Tuning a minibinder against a GYD family protein

The target, a GYD family protein from Chloroflexota, presents a mostly helical site where methionine, proline, alanine and leucine lie among glutamines, threonines and charged residues. A binder must cover the nonpolar groups while offering partners to the polar groups it takes out of water. All structures and binding effects described here are computed, not measured.

Target sequence: MPTYVILMHWTDQGVRAAADSVTRYRQAKAMFEPAGAIFKGIWWTTGPYDLMAVVEAPDEETLSVSLLQLAGTGNIRTESYRAFTETEAEQLFNKLR

Starting binder, 89 residues: SPRVYDVTDPEELEAYYEDLEARGEAILAGMDDPDAVLKGMGRLFNDVGDFVKARVDDPELQDRVLIEGTRRLAVVTARALEARAAAAQ

Predicted structure:
């Protein structure tokens, strides 16, 4: 399955109840699973982003719907990146040969 | 105001999940205003979290109800989107 890196900021609403953030992650995990999106890791980060996750999803449309549902809660804003594993990157660059 | 459910009673817990599903389906029936649907579903997901925080003392039961309630709403959403995609073809 394609891999995505998700960088996240709390909204004003989300940061006011930041203590709930681990519970909200468990909810997000349950929100994504019926569509086949699987969290491979999540981190609460210091720096310009508040959280980072690695997610596998069947396709970009599935991930985008899940991220829109998450955004609809009003607690978080996300930026997503299609990421290539080492194996995928090797396959991609072999096409330049 | 939301109905008071005793989540330690399996029959009342199932009634709570069925209420969530019905409320989600009602919101998703209004897809001609996608911003309202997005916000309405988002609030409904937040309501599950608020419910367990306010009404469930046992942390393990809190997690189970949160996860299952959220999963039920996510399934309802996925079904509505699939039905819309099929109708557009």
């Amino acid at each position: 399955m394609p891999t995505y890196v998700i960088l996240m900021h709390w909204t004003d609403q989300g940061v006011r109840a930041a203590a709930d953030s681990v519970t909200r992650y468990r909810q997000a995990k349950a929100m994504f699973e019926p569509a086949g999106a699987i969290f491979k890791g999540i981190w609460w980060t210091t720096g310009p982003y508040d959280l980072m996750a690695v997610v596998e999803a069947p396709d970009e449309e599935t991930l985008s719907v899940s991220l829109l549902q998450l955004a609809g809660t009003g607690n978080i804003r996300t930026e997503s990146y299609r990421a290539f594993t080492e194996t995928e990157a090797e396959q991609l660059f072999n096409k330049l040969r | 105001s939301p109905r008071v459910y005793d989540v330690t009673d399996p029959e009342e817990l199932e009634a709570y999940y069925e209420d969530l599903e019905a409320r989600g389906e009602a919101i998703l029936a209004g897809m001609d205003d996608p911003d309202a649907v997005l916000k309405g579903m988002g609030r409904l997901f937040n309501d599950v979290g608020d419910f367990v925080k306010a009404r469930v003392d046992d942390p393990e039961l809190q997690d189970r109800v949160l996860i299952e309630g959220t999963r039920r709403l996510a399934v309802v959403t996925a079904r509505a989107l699939e039905a819309r995609a099929a109708a557009a073809q």

The binder meets the site with helices 2 and 3. Each step mutates the reference, the best binder so far, and is judged against it.

Step 1 is p.Lys39Gly + p.Lys53Tyr + p.Ala74Val. On helix 2, Lys39 grazes target Gly72 and Lys53 forms a salt bridge with target Asp20; on helix 3, Ala74 rests on target Met31 and Pro34. With these mutations, predicted binding comes out weaker. Tyr53 trades the salt bridge for packing and a hydrogen bond to target Thr23, while Val74 loses Met31. Either loss could be responsible.

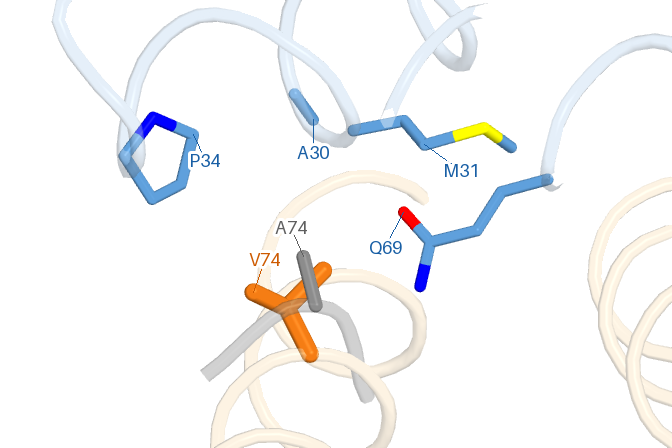
Binder p.Ala74Val near target Met31 and Pro34, with the old side chain gray, the new one orange and target residues blue. Throughout, dashed lines are the polar contacts of just the one model drawn; the discussion ignores those that don't recur across predictions.

Step 2 is p.Ala74Gly + p.Thr77Ser + p.Leu81Val, all on helix 3. Ala74 lies against target Met31 and Pro34, Thr77 against target Gln69, and Leu81 against target Val65. The model expects binding to rise, and this becomes the reference. Gly74 and Val81 make only light contact, Ser77 hydrogen-bonds to Gln69, and binder Ala78 reaches Pro34. Smaller side chains may let the helix settle closer.

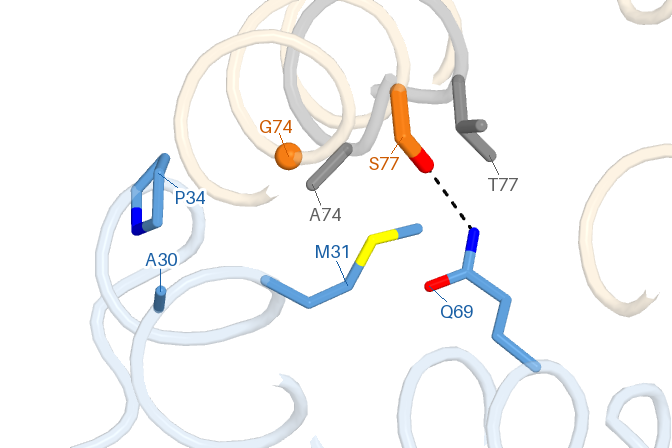
Binder p.Ala74Gly + p.Thr77Ser near target Met31, Pro34 and Gln69.

Step 3 is p.Leu66Ile + p.Arg71Ile + p.Ala78Phe, also on helix 3. Leu66 contacts target Thr23 and Gln27, Arg71 skims target Ala30 and Pro34, and Ala78 meets Pro34. The complex is predicted to form far less readily. Ile66 keeps its partners, Ile71 reaches target Glu33, and Phe78 spreads over target Pro34, Ala35, Thr62 and Val65. Binder Val75 loses Pro34, however, so the added bulk may unseat the helix.

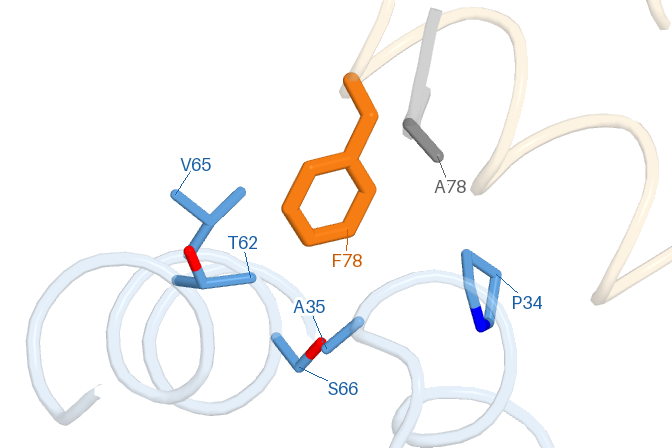
Binder p.Ala78Phe near target Pro34, Ala35, Thr62 and Val65.

Step 4 is p.Phe45Tyr + p.Ile67Phe + p.Gly74Asp. Phe45, on helix 2, nestles among target Gln27, Ala28, Met31 and Thr73; Ile67 brushes target Ala30, and Gly74 brushes target Met31 and Pro34. After these mutations, the binder is expected to bind far more loosely. It cannot be placed reliably, so its contacts are unknown. Burying a hydroxyl or carboxylate beside Met31 could be costly.

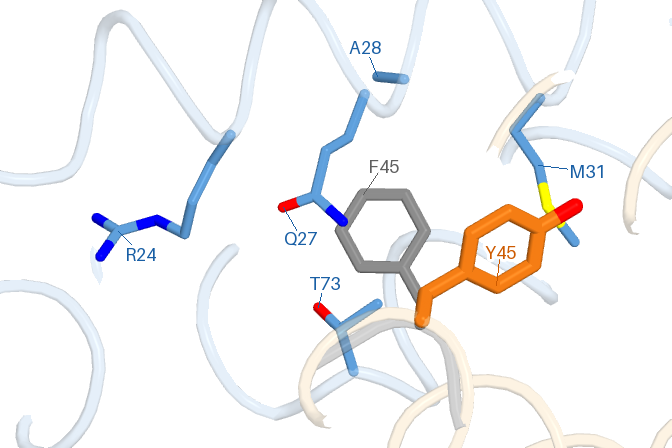
Binder p.Phe45Tyr, laid onto the reference pose, near target Gln27, Ala28, Met31 and Thr73.

Step 5 is p.Leu73Ala, at a helix 3 residue that leans on target Met31. This mutation strongly disfavors predicted binding. Ala73 has no lasting contact, and binder Thr70 and Val75 lose target Met31 and Pro34, respectively. The leucine probably both covers the methionine and steadies its own neighbors.

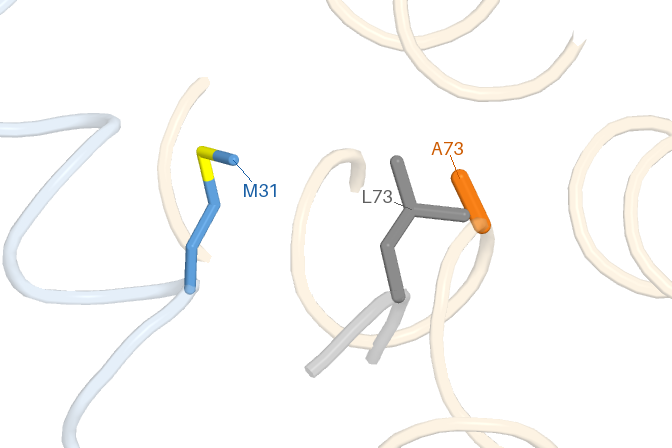
Binder p.Leu73Ala near target Met31.

Step 6 is p.Ile67Val + p.Gly74Ser + p.Ser77Thr. Ile67 skims target Ala30, Gly74 skims target Met31 and Pro34, and Ser77 hydrogen-bonds to target Gln69. Predicted affinity goes down. All three new residues pack against these partners, and Ser74 bonds to the Met31 backbone, but binder Ala78 loses Pro34. A side chain at 74 may prop the helix away.

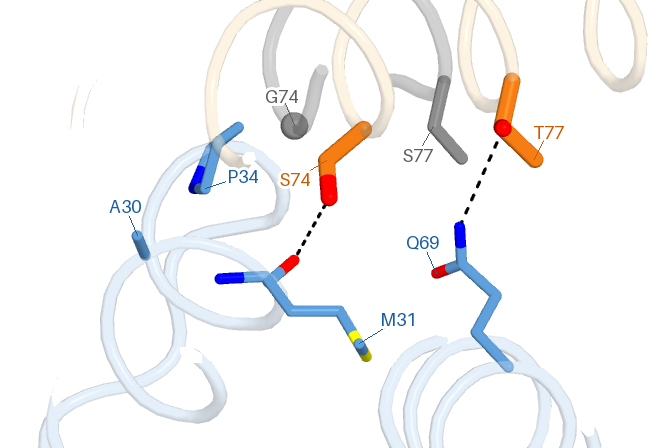
Binder p.Gly74Ser + p.Ser77Thr near target Met31, Pro34 and Gln69.

Step 7 is p.Leu38Thr + p.Leu73Trp + p.Val75Phe, at residues touching target Leu68, Met31 and Pro34, respectively. Computed binding comes out weaker than for the reference. Thr38, on helix 2, only grazes the target, while both aromatic rings keep the old partners. Lost nonpolar packing or crowding by the rings could explain it.

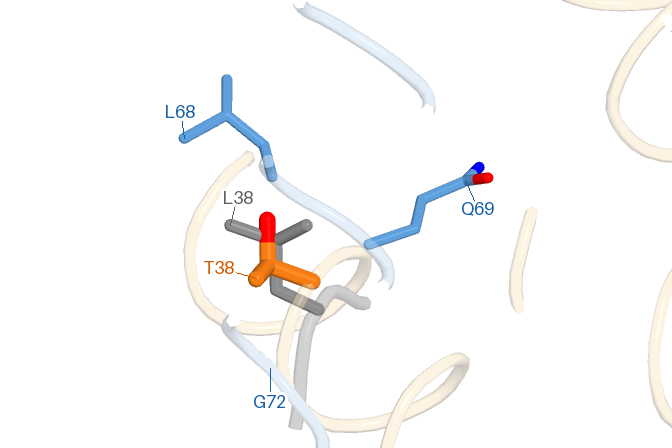
Binder p.Leu38Thr near target Leu68, Gln69 and Gly72.

Step 8 is p.Leu66Val + p.Ile67Asp + p.Arg71Met. Leu66 sits on target Thr23 and Gln27, Ile67 and Arg71 brush target Ala30, and Arg71 also grazes target Pro34. The model expects binding to fall sharply and finds no dependable arrangement. Shortening residue 66 and placing a charge beside the Ala30 methyl group are plausible causes.

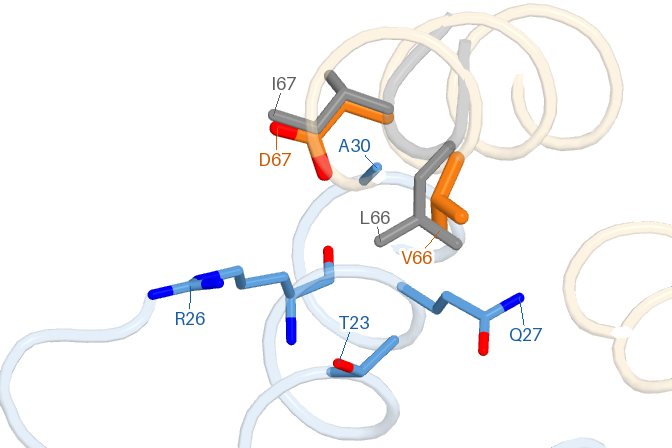
Binder p.Leu66Val + p.Ile67Asp, laid onto the reference pose, near target Thr23, Arg26, Gln27 and Ala30.

Step 9 is p.Thr70Ser. On helix 3, Thr70 hydrogen-bonds to target Gln27 and presses against it and target Ala30 and Met31. The modelled complex forms more readily, and the mutation is kept. Ser70 retains the hydrogen bond but packs only against Gln27. The hydroxyl seems to be the useful part, and the methyl group an obstacle.

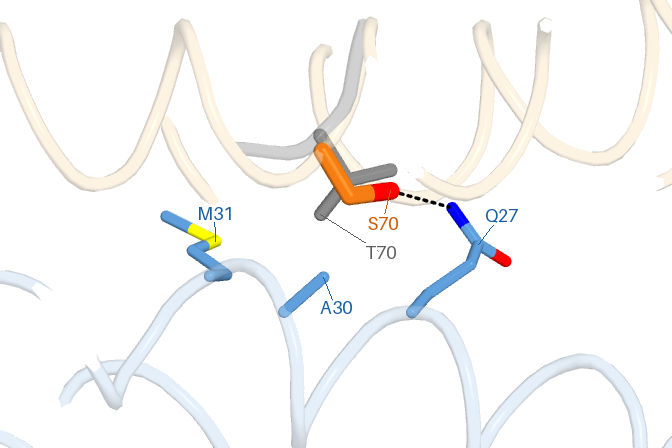
Binder p.Thr70Ser near target Gln27, Ala30 and Met31.

Step 10 is p.Leu38Ala + p.Arg43Glu + p.Arg79Lys. Leu38 contacts target Leu68 and Gln69; neither arginine has a steady partner. The binder is predicted to bind tighter, and all three mutations carry forward. Ala38 still meets Leu68, Glu43 grazes target Gly72, and Lys79 stays clear. Binder Met41, Asn46 and Ile67 gain packing against target Gln69, Thr73 and Arg26, respectively. This suggests a closer fit, though no single mutation can be credited.

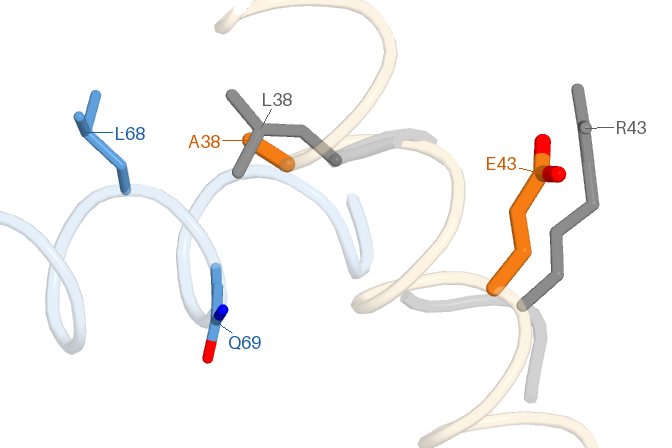
Binder p.Leu38Ala + p.Arg43Glu near target Leu68 and Gln69.

Step 11 is p.Ala38His + p.Ser70Asn + p.Ala78Lys. Ala38 touches target Leu68, Ser70 bonds to target Gln27, and Ala78 now rests on target Ala35. Together, the mutations disfavor predicted binding. His38 keeps Leu68 and Lys78 bonds to the backbone of target Pro34, but Asn70 lacks the Gln27 hydrogen bond, which may outweigh that gain.

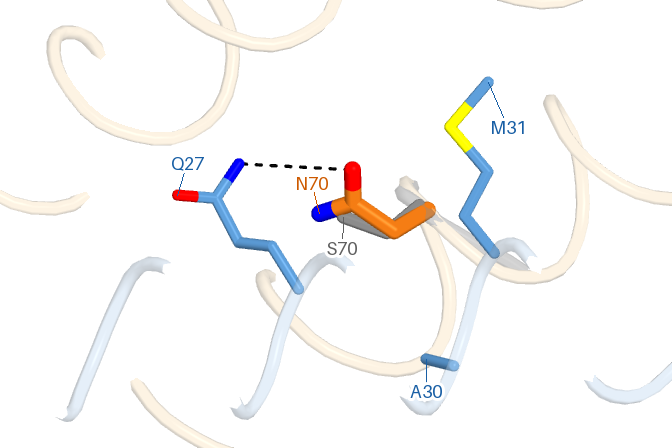
Binder p.Ser70Asn near target Gln27, Ala30 and Met31.

Step 12 is p.Ala78Asn, replacing a methyl group that lies on target Ala35. Predicted affinity holds about steady, and the reference stays. Asn78 keeps the same contact, so this position apparently has room for a modest polar group but gains nothing from it.

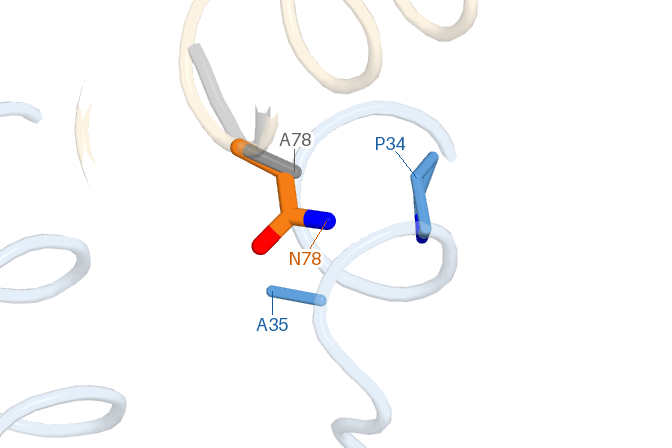
Binder p.Ala78Asn near target Pro34 and Ala35.

Step 13 is p.Leu28Gly + p.Phe45Lys + p.Leu66Asp. Leu28, on helix 1, has no regular target contact; Phe45 touches target Arg24, Gln27, Ala28, Met31 and Thr73; Leu66 covers target Thr23 and Gln27. Modelled binding comes out much weaker. Lys45 and Asp66 both hydrogen-bond to Gln27 but pack less widely, and binder Asn46 loses its bond to target Asn75. Polar bonds seem a poor substitute for nonpolar cover here, and glycine may destabilize helix 1.

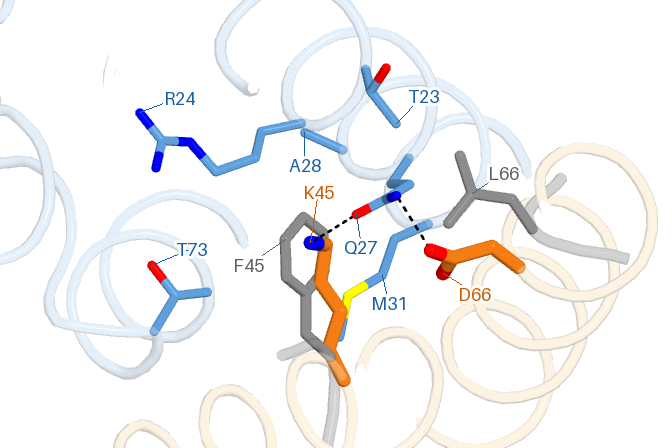
Binder p.Phe45Lys + p.Leu66Asp near target Thr23, Gln27, Ala28 and Met31.

Step 14 is p.Leu28Asp + p.Gly42Ser + p.Glu43Asp. Leu28 lies off the interface; on helix 2, Gly42 skims target Gln69, Gly72 and Thr73, and Glu43 skims Gly72. The model expects binding to fall steeply. Ser42 bonds to the Gln69 backbone and presses on Gly72 and Thr73, while Asp43 loses contact and binder Asn46 releases target Asn75. Serine may wedge the helices apart, or Asp28 may disturb the binder's fold.

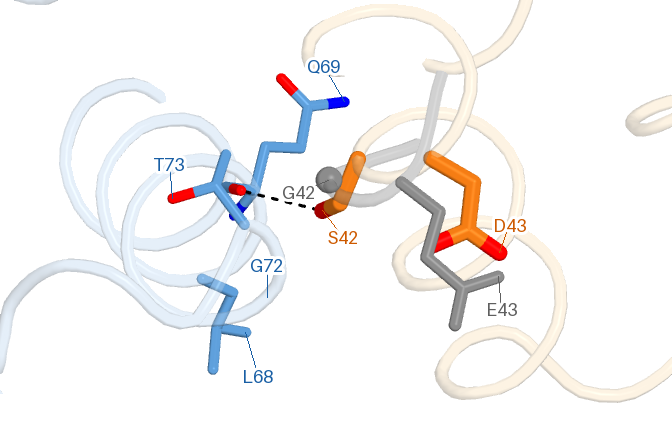
Binder p.Gly42Ser + p.Glu43Asp near target Gln69, Gly72 and Thr73.

Step 15 is p.Ser70Phe, at the serine that bonds to target Gln27. The complex is predicted to form far less readily. Phe70 touches Gln27 without that bond, and binder Phe45 loses its backbone hydrogen bond to Gln27 and its packing against target Gln27 and Ala28. The new ring probably crowds out the existing one.

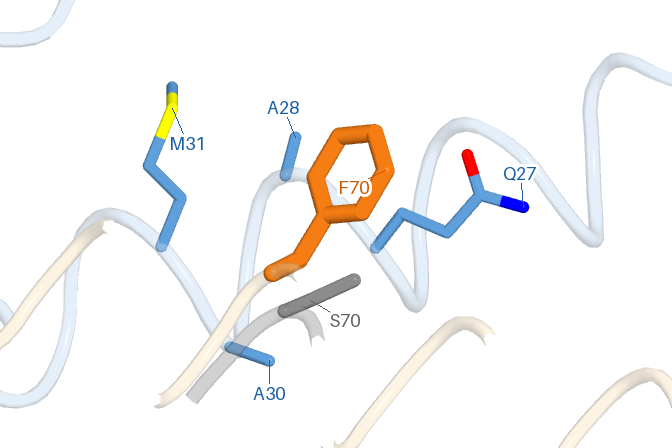
Binder p.Ser70Phe near target Gln27, Ala28, Ala30 and Met31.

Step 16 is p.Gly74Ala, where glycine lightly touches target Met31 and Pro34. The binder is expected to bind much more loosely. Ala74 packs against both, and binder Asp63 gains a salt bridge to target Arg26, but binder Met41 loses target Gln69 and binder Phe45 loses target Gln27 and Ala28. One methyl group appears enough to shift the neighboring helix.

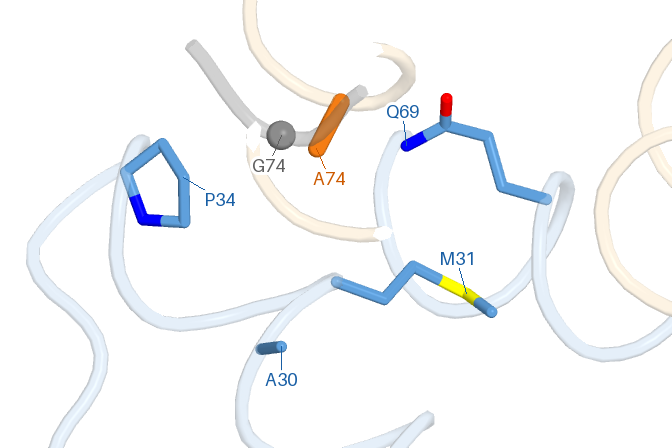
Binder p.Gly74Ala near target Met31 and Pro34.

Step 17 is p.Ala38Gln + p.Gly42Gln + p.Val75Leu. Ala38 meets target Leu68, Gly42 brushes target Gln69, Gly72 and Thr73, and Val75 sits on target Pro34. These mutations strongly disfavor predicted binding. No trustworthy complex emerges to explain why, though glutamine may not fit where glycine did.

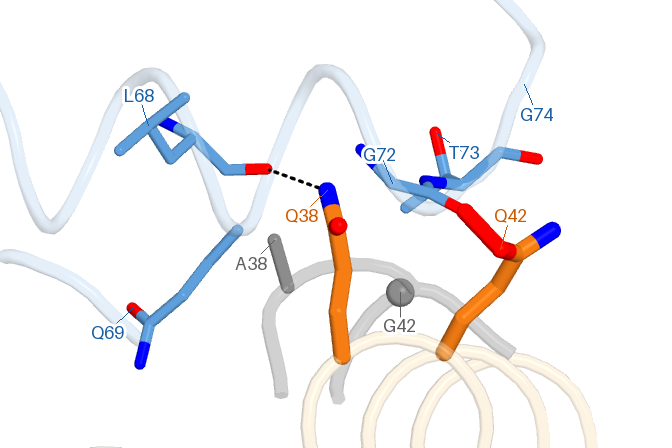
Binder p.Ala38Gln + p.Gly42Gln near target Leu68, Gln69, Gly72 and Thr73.

Step 18 is p.Val75Ile + p.Ser77Ala + p.Ala78Asn. Val75 and Ala78 rest on target Pro34 and Ala35, and Ser77 bonds to target Gln69. Computed affinity goes down. Ile75 and Asn78 keep their partners, but Ala77 cannot make the hydrogen bond and binder Leu73 loses target Met31. Since Asn78 alone is about neutral, the cost probably comes from position 75 or 77.

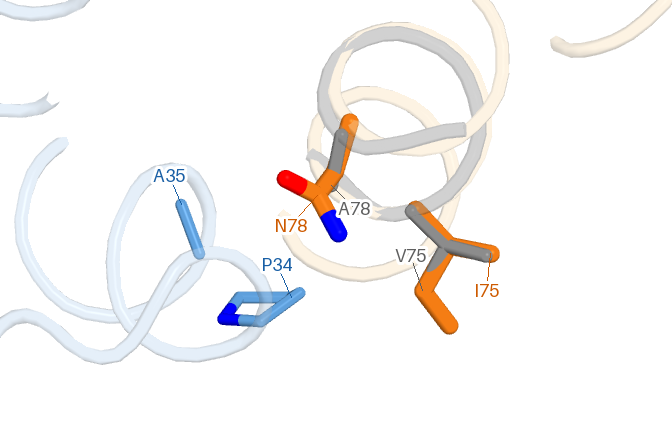
Binder p.Val75Ile + p.Ala78Asn near target Pro34 and Ala35.

The best design is the reference from step 10, predicted to bind far better than the start. It carries p.Leu38Ala + p.Arg43Glu + p.Thr70Ser + p.Ala74Gly + p.Thr77Ser + p.Arg79Lys + p.Leu81Val, and its interface is modelled with confidence.

Final sequence: SPRVYDVTDPEELEAYYEDLEARGEAILAGMDDPDAVAKGMGELFNDVGDFVKARVDDPELQDRVLIEGSRRLGVVSAKAVEARAAAAQ

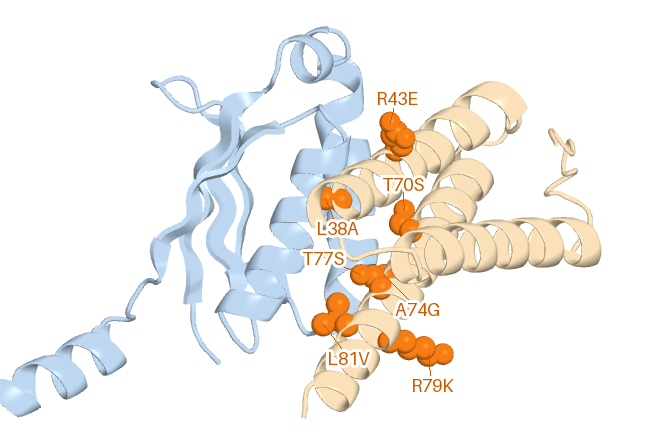
The final complex, with the target pale blue, the binder pale orange and side chains that differ from the start as orange spheres.

The predictions favor a nonpolar center in which binder Phe45, Leu66 and Leu73 cover the target helix bearing Gln27 and Met31, with binder Ile67 and Val75 alongside on target Ala30 and Pro34. They favor small hydroxyl side chains at binder positions 70 and 77, bonding to target Gln27 and Gln69. The best design also keeps Asn46 bonded to target Thr73 and Asn75, and Lys53 paired with target Asp20.

Where the helices approach closely, the predictions favor glycine at binder position 74 and, less certainly, glycine at 42 and alanine at 38, while 78 accepts alanine or asparagine. They argue against bulk at 70, trimming Leu73 and, on the evidence of combined mutations, charges in the nonpolar center. An added contact is not in itself a gain on this target, because it often comes at the expense of packing elsewhere.